# Mutating an antibody Fv against ribosomal protein uS15

The binder covers a mostly helical surface of small ribosomal subunit protein uS15, from the Terrabacteria group. Lysines and arginines lie among hydrophobic side chains there, next to a loop at the C-terminus.

Target sequence: MSDNRLHEKDTGSPEVQIAIFSERINHLTDHLKLHAHDHNSRRGLLQLVGKRRRLLNYLQRKDVERYRAVIAKLGLRR

Starting Fv: VH: QVQLQESGGGLVNLGGSMTLSCVASGFILFLYTMSWVRQTPEKTLELVAAIDDVDGIQYYPDTLKGRVTISRDNAKKTLYLQMSSLNFEDTALYYCARGESKIDAMAYWGQGTTVTVSS VL: DIELTQSPPSLPVSLGDQVSISCRSSQSLLDSKGNNLLHWYLQKPGQSPKLVIYKASNRFSGVPDRFSGSGSGTDFTLKISRVAAEDLGLYFCSQTLYDIPTFGSGTKLEIK

Structure prediction before any mutation:
């Protein structure tokens, strides 16, 4: 699930998409801590956070055990 | 330059409510875990509330759940603490603090605002 | 709840002394990544707390190298090799292993 697949046609899994969003969120967060005036990146970060939240909510409703596993694997908060 | 400035303290009656504010400058508020920590007259430090970076998940000690709320307004660069049903044990100096995720500690603190609960 | 017991509660010193402050945790503060999530703060008189040591042994930016932290699991020590006037005040240990940080009761470092 943490492989380099970025397309749904191979896995399509919410876990893979959440991991990709989380990596991008972490990168943009670190970037904005150094470049606070980059408003385009700030907007992009907020959009990614919203996308990840919706996908986490979807996974939680569909399969709570998969949700708990992805939260634990990625170090996310419940 | 990171700056945190608390306000809204003062004298409040037993059983009353209050809202504290912390104005943040020099950083983007929602990118950091933010906390309210109080110091009692005996100099004991206690977490009152925290709000996680980015996702905004809120944390409260079990002893304070139900009467304390932390929130943030990123547009106003302001962190809030709402407390209700105040008792004498709530008399303290209330600090706003910014967490550092890679350090996992509170690296920046404001000057504090004093709340005194009286009868 | 993780209890942190500091000793001594008060530590009278002369400038230039070497001193140690102890913090004992009711349970291990070692996380799954091998970090000891124990931190030290100094509150100088009339000031807010300032971070000194994070994750047991790392000096925060701007902290002089006369400060060192050691320990693992449940037993932690802050050492000051040559106490200076600016080191006087109230020292707290703190843990962040779980969602709610807790603090030790404090150690007051003061002139004899």
């Amino acid at each position: 699930m943490s492989d380099n697949r970025l397309h749904e046609k191979d896995t399509g899994s919410p876990e893979v998409q959440i991991a990709i969003f989380s990596e991008r969120i972490n990168h943009l967060t670190d970037h904005l801590k150094l470049h606070a005036h980059d408003h385009n990146s700030r907007r992009g970060l907020l959009q990614l956070v919203g996308k990840r939240r919706r996908l986490l909510n979807y996974l939680q409703r569909k399969d709570v055990e998969r949700y708990r596993a992805v939260i634990a694997k990625l170090g996310l908060r419940r | 330059q990171v700056q945190l400035q608390e306000s809204g303290g003062g004298l409040v009656n037993l059983g009353g409510s209050m809202t504290l504010s912390c104005v943040a400058s020099g950083f983007i508020l929602f990118l950091y875990t933010m906390s309210w920590v109080r110091q009692t007259p005996e100099k004991t430090l206690e977490l009152v509330a925290a709000i996680d970076d980015v996702d905004g998940i809120q944390y409260y000690p079990d002893t304070l759940k139900g009467r304390v709320t932390i929130s943030r307004d990123n547009a106003k660069k302001t962190l809030y603490l709402q407390m209700s049903s105040l008792n004498f044990e709530d008399t303290a100096l209330y600090y706003c603090a910014r967490g550092e995720s890679k350090i996992d500690a509170m690296a920046y603190w404001g000057q504090g605002t004093t709340v005194t609960v009286s009868s | 709840d993780i209890e942190l017991t500091q000793s001594p509660p008060s530590l009278p010193v002369s400038l230039g002394d070497q001193v140690s402050i102890s913090c004992r945790s009711s349970q291990s503060l070692l996380d799954s990544k091998g970090n000891n999530l124990l931190h030290w703060y100094l509150q100088k008189p009339g000031q807010s707390p300032k971070l000194v040591i994070y994750k047991a042994s790392n000096r925060f930016s701007g902290v002089p190298d006369r400060f060192s932290g050691s320990g693992s699991g449940t037993d932690f020590t802050l050492k000051i090799s040559r106490v200076a006037a600016e080191d006087l005040g109230l020292y707290f240990c703190s843990q962040t292993l779980y969602d709610i940080p807790t603090f030790g009761s404090g150690t007051k470092l003061e002139i004899k």

Heavy- and light-chain residues carry the prefixes H: and L:, and unprefixed residues belong to the target. Numbering is sequential along each chain. All structures and outcomes here are computed predictions, and none is measured at the bench.

At the start, CDR-H1 lies against the helical face, while H:Asp55 and L:Asp99 form salt bridges with Arg52 and Arg77, respectively. Each variant is compared with the parent sequence, the best design up to that point.

## Variant 1: H:D52E

H:D52E, in CDR-H2, is predicted to be helpful. The aspartate only grazes Arg77, whereas the glutamate packs against it. The charge is unchanged, so the extra reach probably accounts for the gain. The mutation is carried forward.

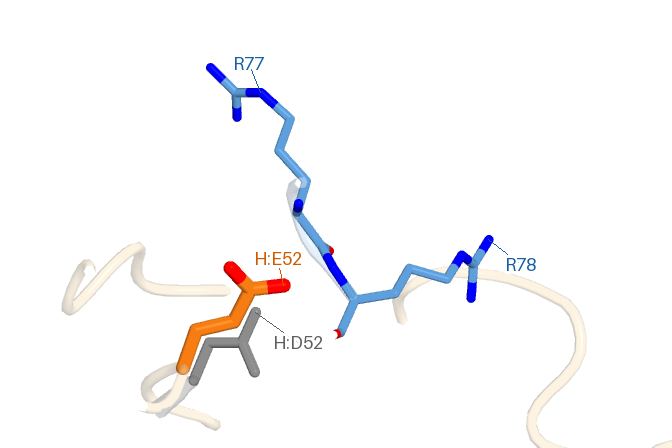
H:D52E beside Arg77 and Arg78, with the old side chain gray, the new one orange and target residues blue. Only one of the repeated predictions is pictured each time, with dashes for its possible hydrogen bonds; the text counts only contacts that most of the models share.

## Variant 2: H:D55E and H:S101R

With H:D55E and H:S101R, predicted affinity rises. In CDR-H2, H:Glu55 keeps the salt bridge to Arg52 and adds packing against Val49. In CDR-H3, a serine that brushes Lys33 becomes an arginine that pairs with Asp30, though close to the like charge of Lys33. Either could explain the gain, and both join the parent sequence.

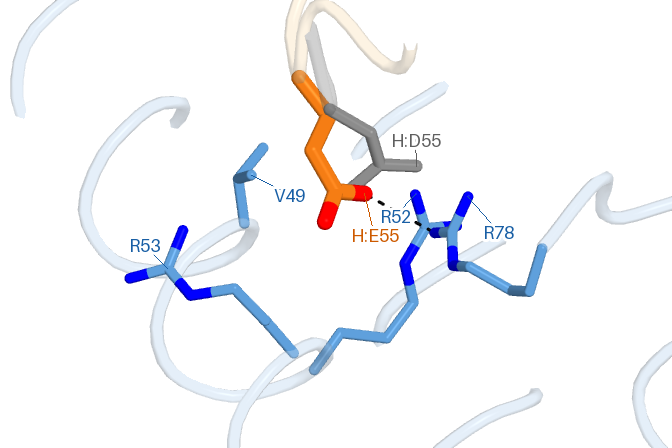
H:D55E with Val49, Arg52, Arg53 and Arg78.

## Variant 3: H:F30M and L:K33F

The combination of H:F30M and L:K33F ranks worse. The H:Phe30 ring in CDR-H1 spans Arg42, Leu45 and Leu46, but methionine reaches only Leu46. Neither side chain at position 33 of CDR-L1 makes a lasting contact. H:Arg101 also loses Asp30, and H:Tyr59 loses Arg77. Reduced hydrophobic coverage is a plausible cause, and the pair is dropped.

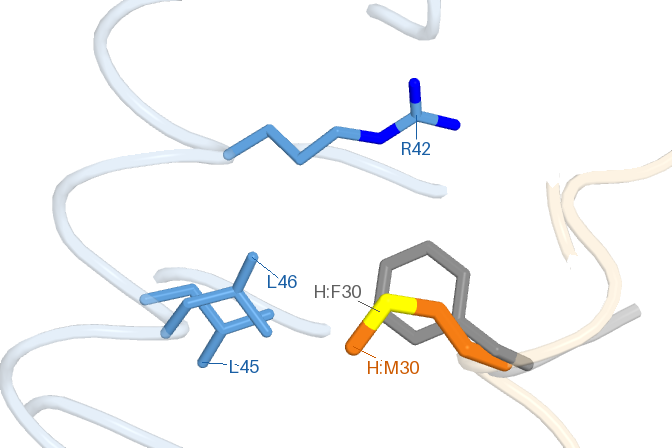
H:F30M with Arg42, Leu45 and Leu46.

## Variant 4: H:L31M and H:V54I

H:L31M with H:V54I is predicted to bind far worse. In the parent sequence, H:Leu31 of CDR-H1 rests on Thr29, Leu32 and Lys33, and H:Val54 of CDR-H2 on Thr29 and Leu45. Both mutations are conservative, so shape may matter here, but the variant cannot be placed reliably and offers no contacts to explain the loss. Neither is kept.

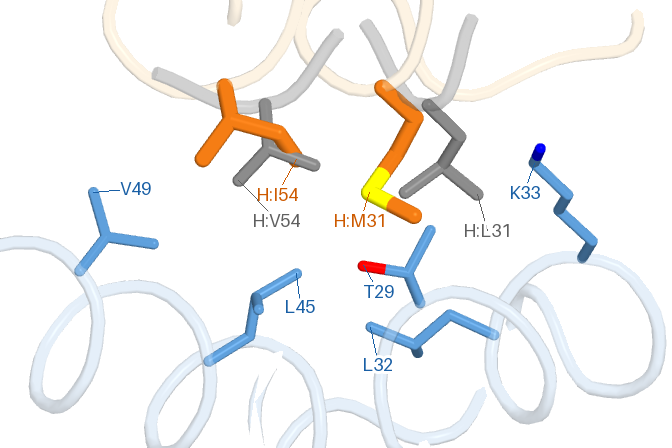
H:L31M and H:V54I with Thr29, Leu32, Lys33, Leu45 and Val49.

## Variant 5: H:R101H

H:R101H is predicted to be harmful. The arginine's salt bridge to Asp30 disappears, and histidine, shorter and mostly neutral, finds no stable partner. This single mutation suggests that the bridge outweighs any repulsion from Lys33. Arginine stays.

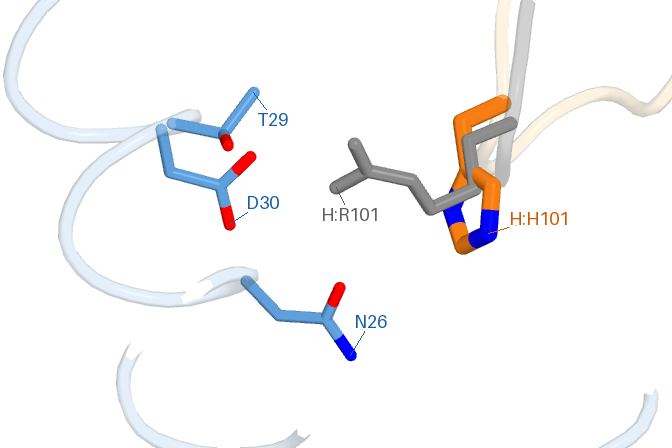
H:R101H with Asn26, Thr29 and Asp30.

## Variant 6: H:D53Q and H:Y59L

Under H:D53Q and H:Y59L, both in CDR-H2, the modelled interaction gets stronger. H:Gln53 grazes Thr29 where aspartate has no steady contact, and H:Leu59 trades the tyrosine's packing on Arg77 for a light touch on Arg78.

These small contacts explain little, and the gain may come from CDR-H3. There H:Glu100 now pairs with Lys33 and H:Lys102 with Asp30, while H:Arg101 settles against Asn26 and away from Lys33. Both mutations are carried forward.

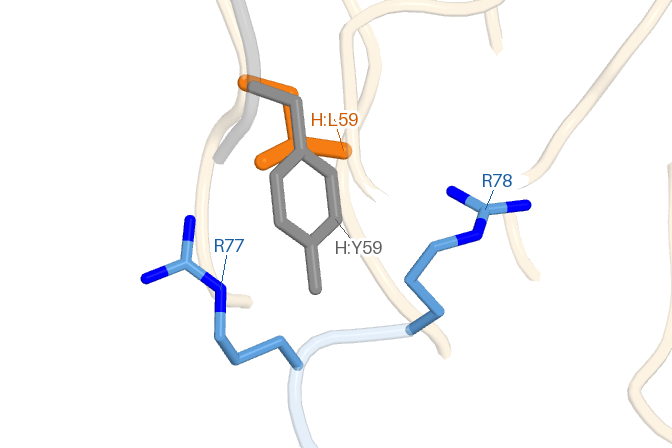
H:Y59L with Arg77 and Arg78.

## Variant 7: H:Y32T and H:K102R

Together, H:Y32T and H:K102R are predicted to be harmless, though no improvement. The small threonine in CDR-H1 loses most of the tyrosine's contact with Lys33, and H:Arg102 in CDR-H3 drops the lysine's bridge to Asp30. Other contacts rearrange, perhaps in compensation: H:Glu55 swaps Arg53 for Arg78, and H:Leu59 gains Arg77. The parent sequence stands.

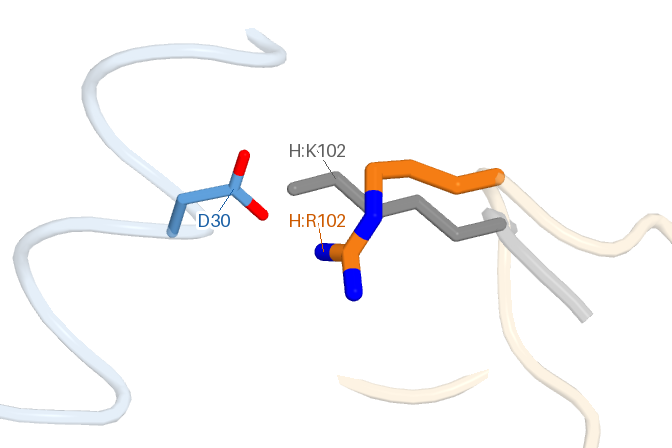
H:K102R with Asp30.

## Variant 8: H:L31F and H:Q53H

Predicted affinity falls with H:L31F and H:Q53H. Phenylalanine retains the leucine's partners, and histidine packs against Thr29 and adds a hydrogen bond to Asn26. However, the binder shifts: H:Ile28 leaves Ala36, and H:Phe30 leaves Arg42 and Leu45. The new rings may displace CDR-H1, at a cost that a new H:Glu52 bridge to Arg52 does not repay. Both are discarded.

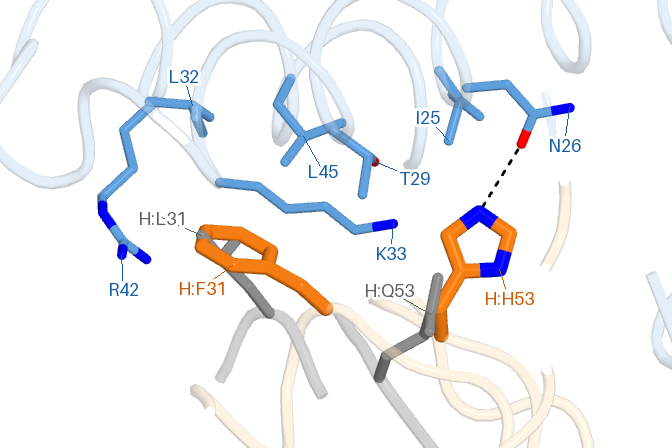
H:L31F and H:Q53H amid target residues including Asn26, Thr29, Leu32 and Lys33.

## Variant 9: H:F30I and H:E55L

The variant carrying H:F30I and H:E55L ranks far worse. It removes both the ring that covers Arg42 and Leu45 and the glutamate that lies on Val49 and bridges Arg52 and Arg53. Leucine cannot pair with those charges, a likely cost, but no dependable pose emerges and the two effects cannot be separated. The parent sequence is unchanged.

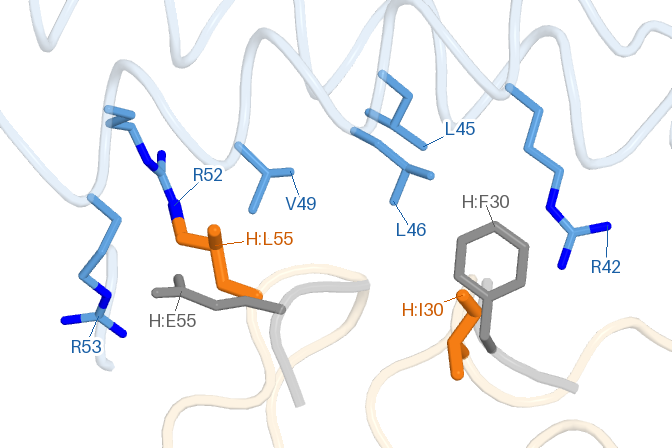
H:E55L and H:F30I with Arg42, Leu45, Leu46, Val49, Arg52 and Arg53.

## Variant 10: H:L31I and H:I57T

With H:L31I and H:I57T, the modelled interaction gets much weaker. Isoleucine, branched nearer the backbone than leucine, keeps Leu32 and Lys33 but misses Thr29. Position 57 in CDR-H2 exchanges a faint contact with Arg53 for one with Arg77. Hydrogen bonds from H:Arg101 to Asn26 and from L:Ser32 to the Ala72 backbone also vanish, while H:Glu52 and H:Val54 gain partners. A poorer fit at position 31 may contribute, though the contacts hardly explain so large a drop. Neither mutation is retained.

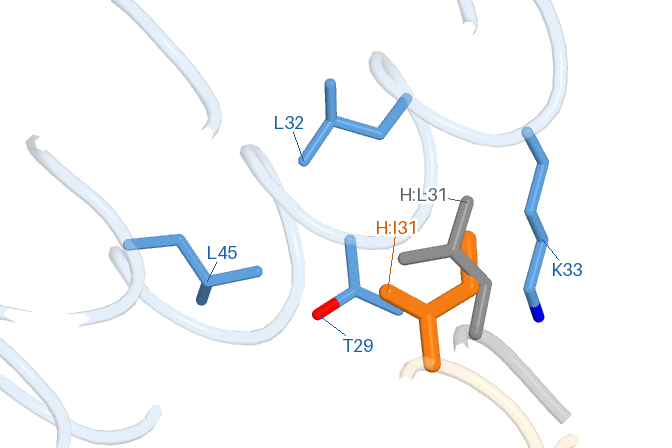
H:L31I with Thr29, Leu32, Lys33 and Leu45.

## Variant 11: H:E52K and L:D99S

H:E52K plus L:D99S is predicted to be very harmful. In the parent sequence, H:Glu52 packs against Arg78 and L:Asp99, in CDR-L3, grazes it. The variant sits differently, with lysine skimming Asn4 and Arg5, serine holding nothing, and the H:Glu55 bridge to Arg53 gone. Losing two acids and adding a base probably repels the arginine-rich tail. The pair is rejected.

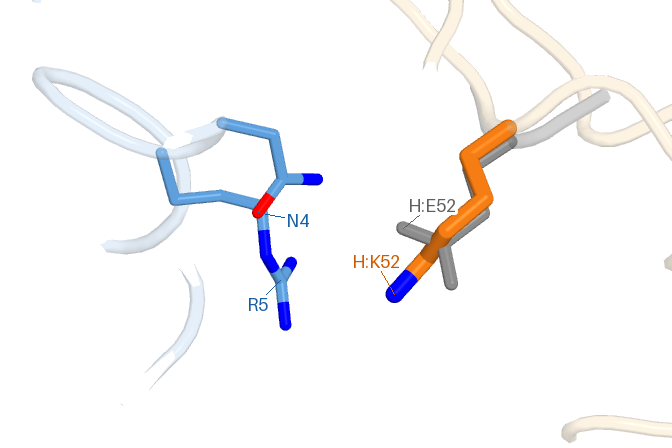
H:E52K with Asn4 and Arg5, the old binder superimposed on the new pose.

## Variant 12: H:D104N and L:D99N

The double mutation H:D104N and L:D99N is predicted to bind better. In CDR-H3, position 104 gives up a salt bridge to Arg78 and only brushes Arg77. L:Asn99 goes from the aspartate's marginal contact to hydrogen bonds with Arg77, through its own backbone, and with the Arg78 backbone. H:Glu55 picks up Arg78 and H:Leu59 packs against Arg77, although H:Glu100 loses Lys33. The tail therefore seems to accept neutral hydrogen bonding in place of some negative charge. Both mutations enter the parent sequence.

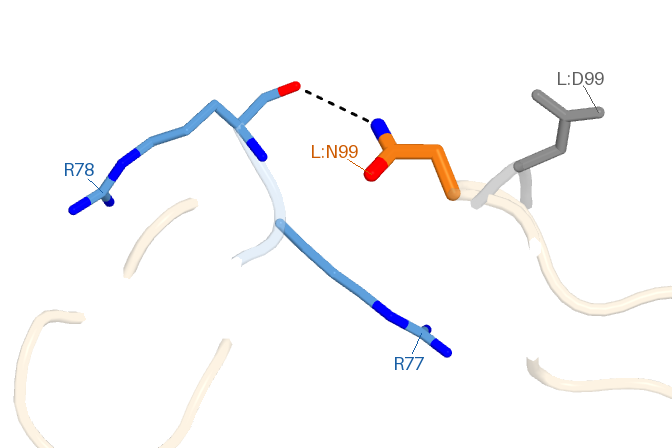
L:D99N with Arg77 and Arg78.

## Variant 13: H:Y32L and H:R101F

For H:Y32L with H:R101F, predicted affinity falls sharply. Leucine packs against Lys33 as tyrosine does, but phenylalanine loses the arginine's hold on Asn26 and Asp30. Given variant 5, the missing positive charge is the likelier cause. Neither is adopted.

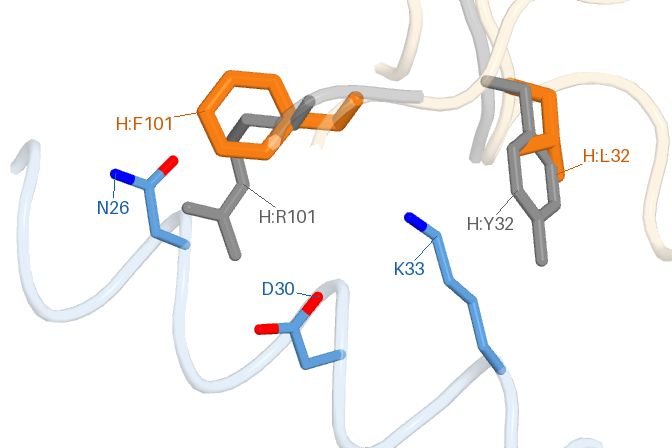
H:R101F and H:Y32L with Asn26, Asp30 and Lys33.

## Variant 14: H:R101L and L:N99F

Pairing H:R101L with L:N99F ranks far worse. Leucine keeps neither Asn26 nor Asp30, and phenylalanine lies against Arg77 and Arg78 without the asparagine's hydrogen bonds. H:Leu31 also slips off Thr29, and L:Ser32 off the Lys73 backbone. Nonpolar bulk appears to be a poor substitute for these polar links, and the parent sequence remains.

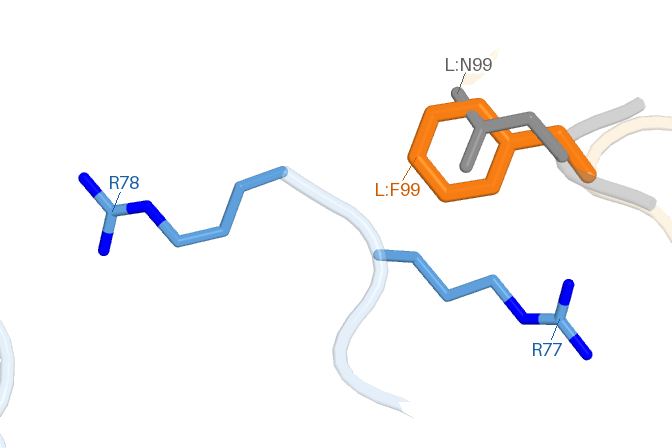
L:N99F with Arg77 and Arg78.

## Variant 15: H:L59F and L:Y98R

H:L59F and L:Y98R leave predicted affinity about level. The phenylalanine extends the leucine's packing from Arg77 to Arg78, while arginine in CDR-L3 loses the tyrosine's slight contact with Arg77. Elsewhere, L:Ser32 gains the Ala72 backbone and H:Val54 loses Thr29. These changes may cancel, and the pair is not carried forward.

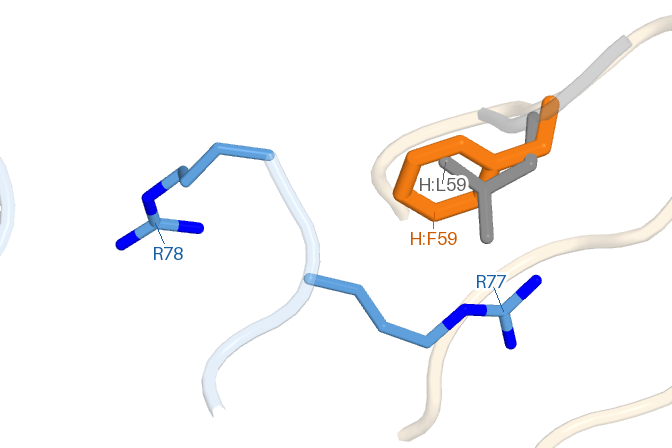
H:L59F with Arg77 and Arg78.

## Variant 16: H:R101S and L:N99D

H:R101S and L:N99D restore two starting residues, and the modelled interaction gets weaker. Serine hydrogen-bonds to Lys33 but gives up Asn26 and Asp30. Aspartate forms a salt bridge with Arg77 in place of the asparagine's hydrogen bonds to the tail. The new contacts apparently fall short of the old, so both reversions are dropped.

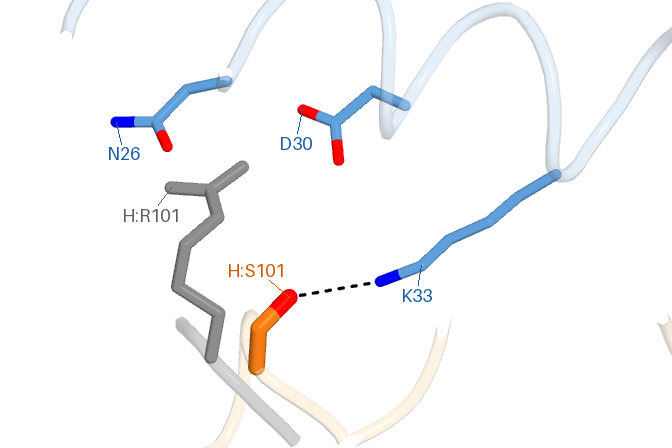
H:R101S with Asn26, Asp30 and Lys33.

## The resulting design

Variant 12 is the best overall. It ranks far better than the starting Fv and has a confidently predicted interface. It carries H:D52E, H:D53Q, H:D55E, H:Y59L, H:S101R, H:D104N and L:D99N.

Final Fv: VH: QVQLQESGGGLVNLGGSMTLSCVASGFILFLYTMSWVRQTPEKTLELVAAIEQVEGIQLYPDTLKGRVTISRDNAKKTLYLQMSSLNFEDTALYYCARGERKINAMAYWGQGTTVTVSS VL: DIELTQSPPSLPVSLGDQVSISCRSSQSLLDSKGNNLLHWYLQKPGQSPKLVIYKASNRFSGVPDRFSGSGSGTDFTLKISRVAAEDLGLYFCSQTLYNIPTFGSGTKLEIK

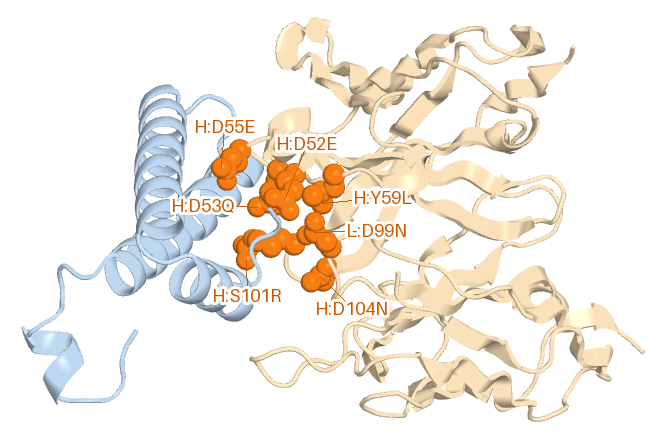
The final complex, with the target pale blue, the binder pale orange and side chains that differ from the start as orange spheres.

## What this target wants from a binder

On the helical face, the predictions favor a closely fitted hydrophobic group: H:Phe30 against Arg42, H:Leu31 across Thr29, Leu32 and Lys33, and H:Val54 on Thr29 and Leu45. Every variant that alters these ranks worse, even with similar side chains, although each carries two mutations.

They also favor long side chains with charges matched to their neighbours. H:Arg101 reaches Asp30, and all its tested replacements rank worse, alone or in pairs. H:Glu55 serves Arg52, Arg53 and Arg78, and H:Glu52 lies against Arg77. At the tail, the preferred design uses a neutral amide, L:Asn99, for hydrogen bonds involving the backbone. H:Tyr32, H:Leu59 and H:Lys102 appear more tolerant.

The predictions argue against reshaping the hydrophobic group, putting a positive charge at heavy-chain position 52, or replacing H:Glu55, H:Arg101 or L:Asn99 with nonpolar residues.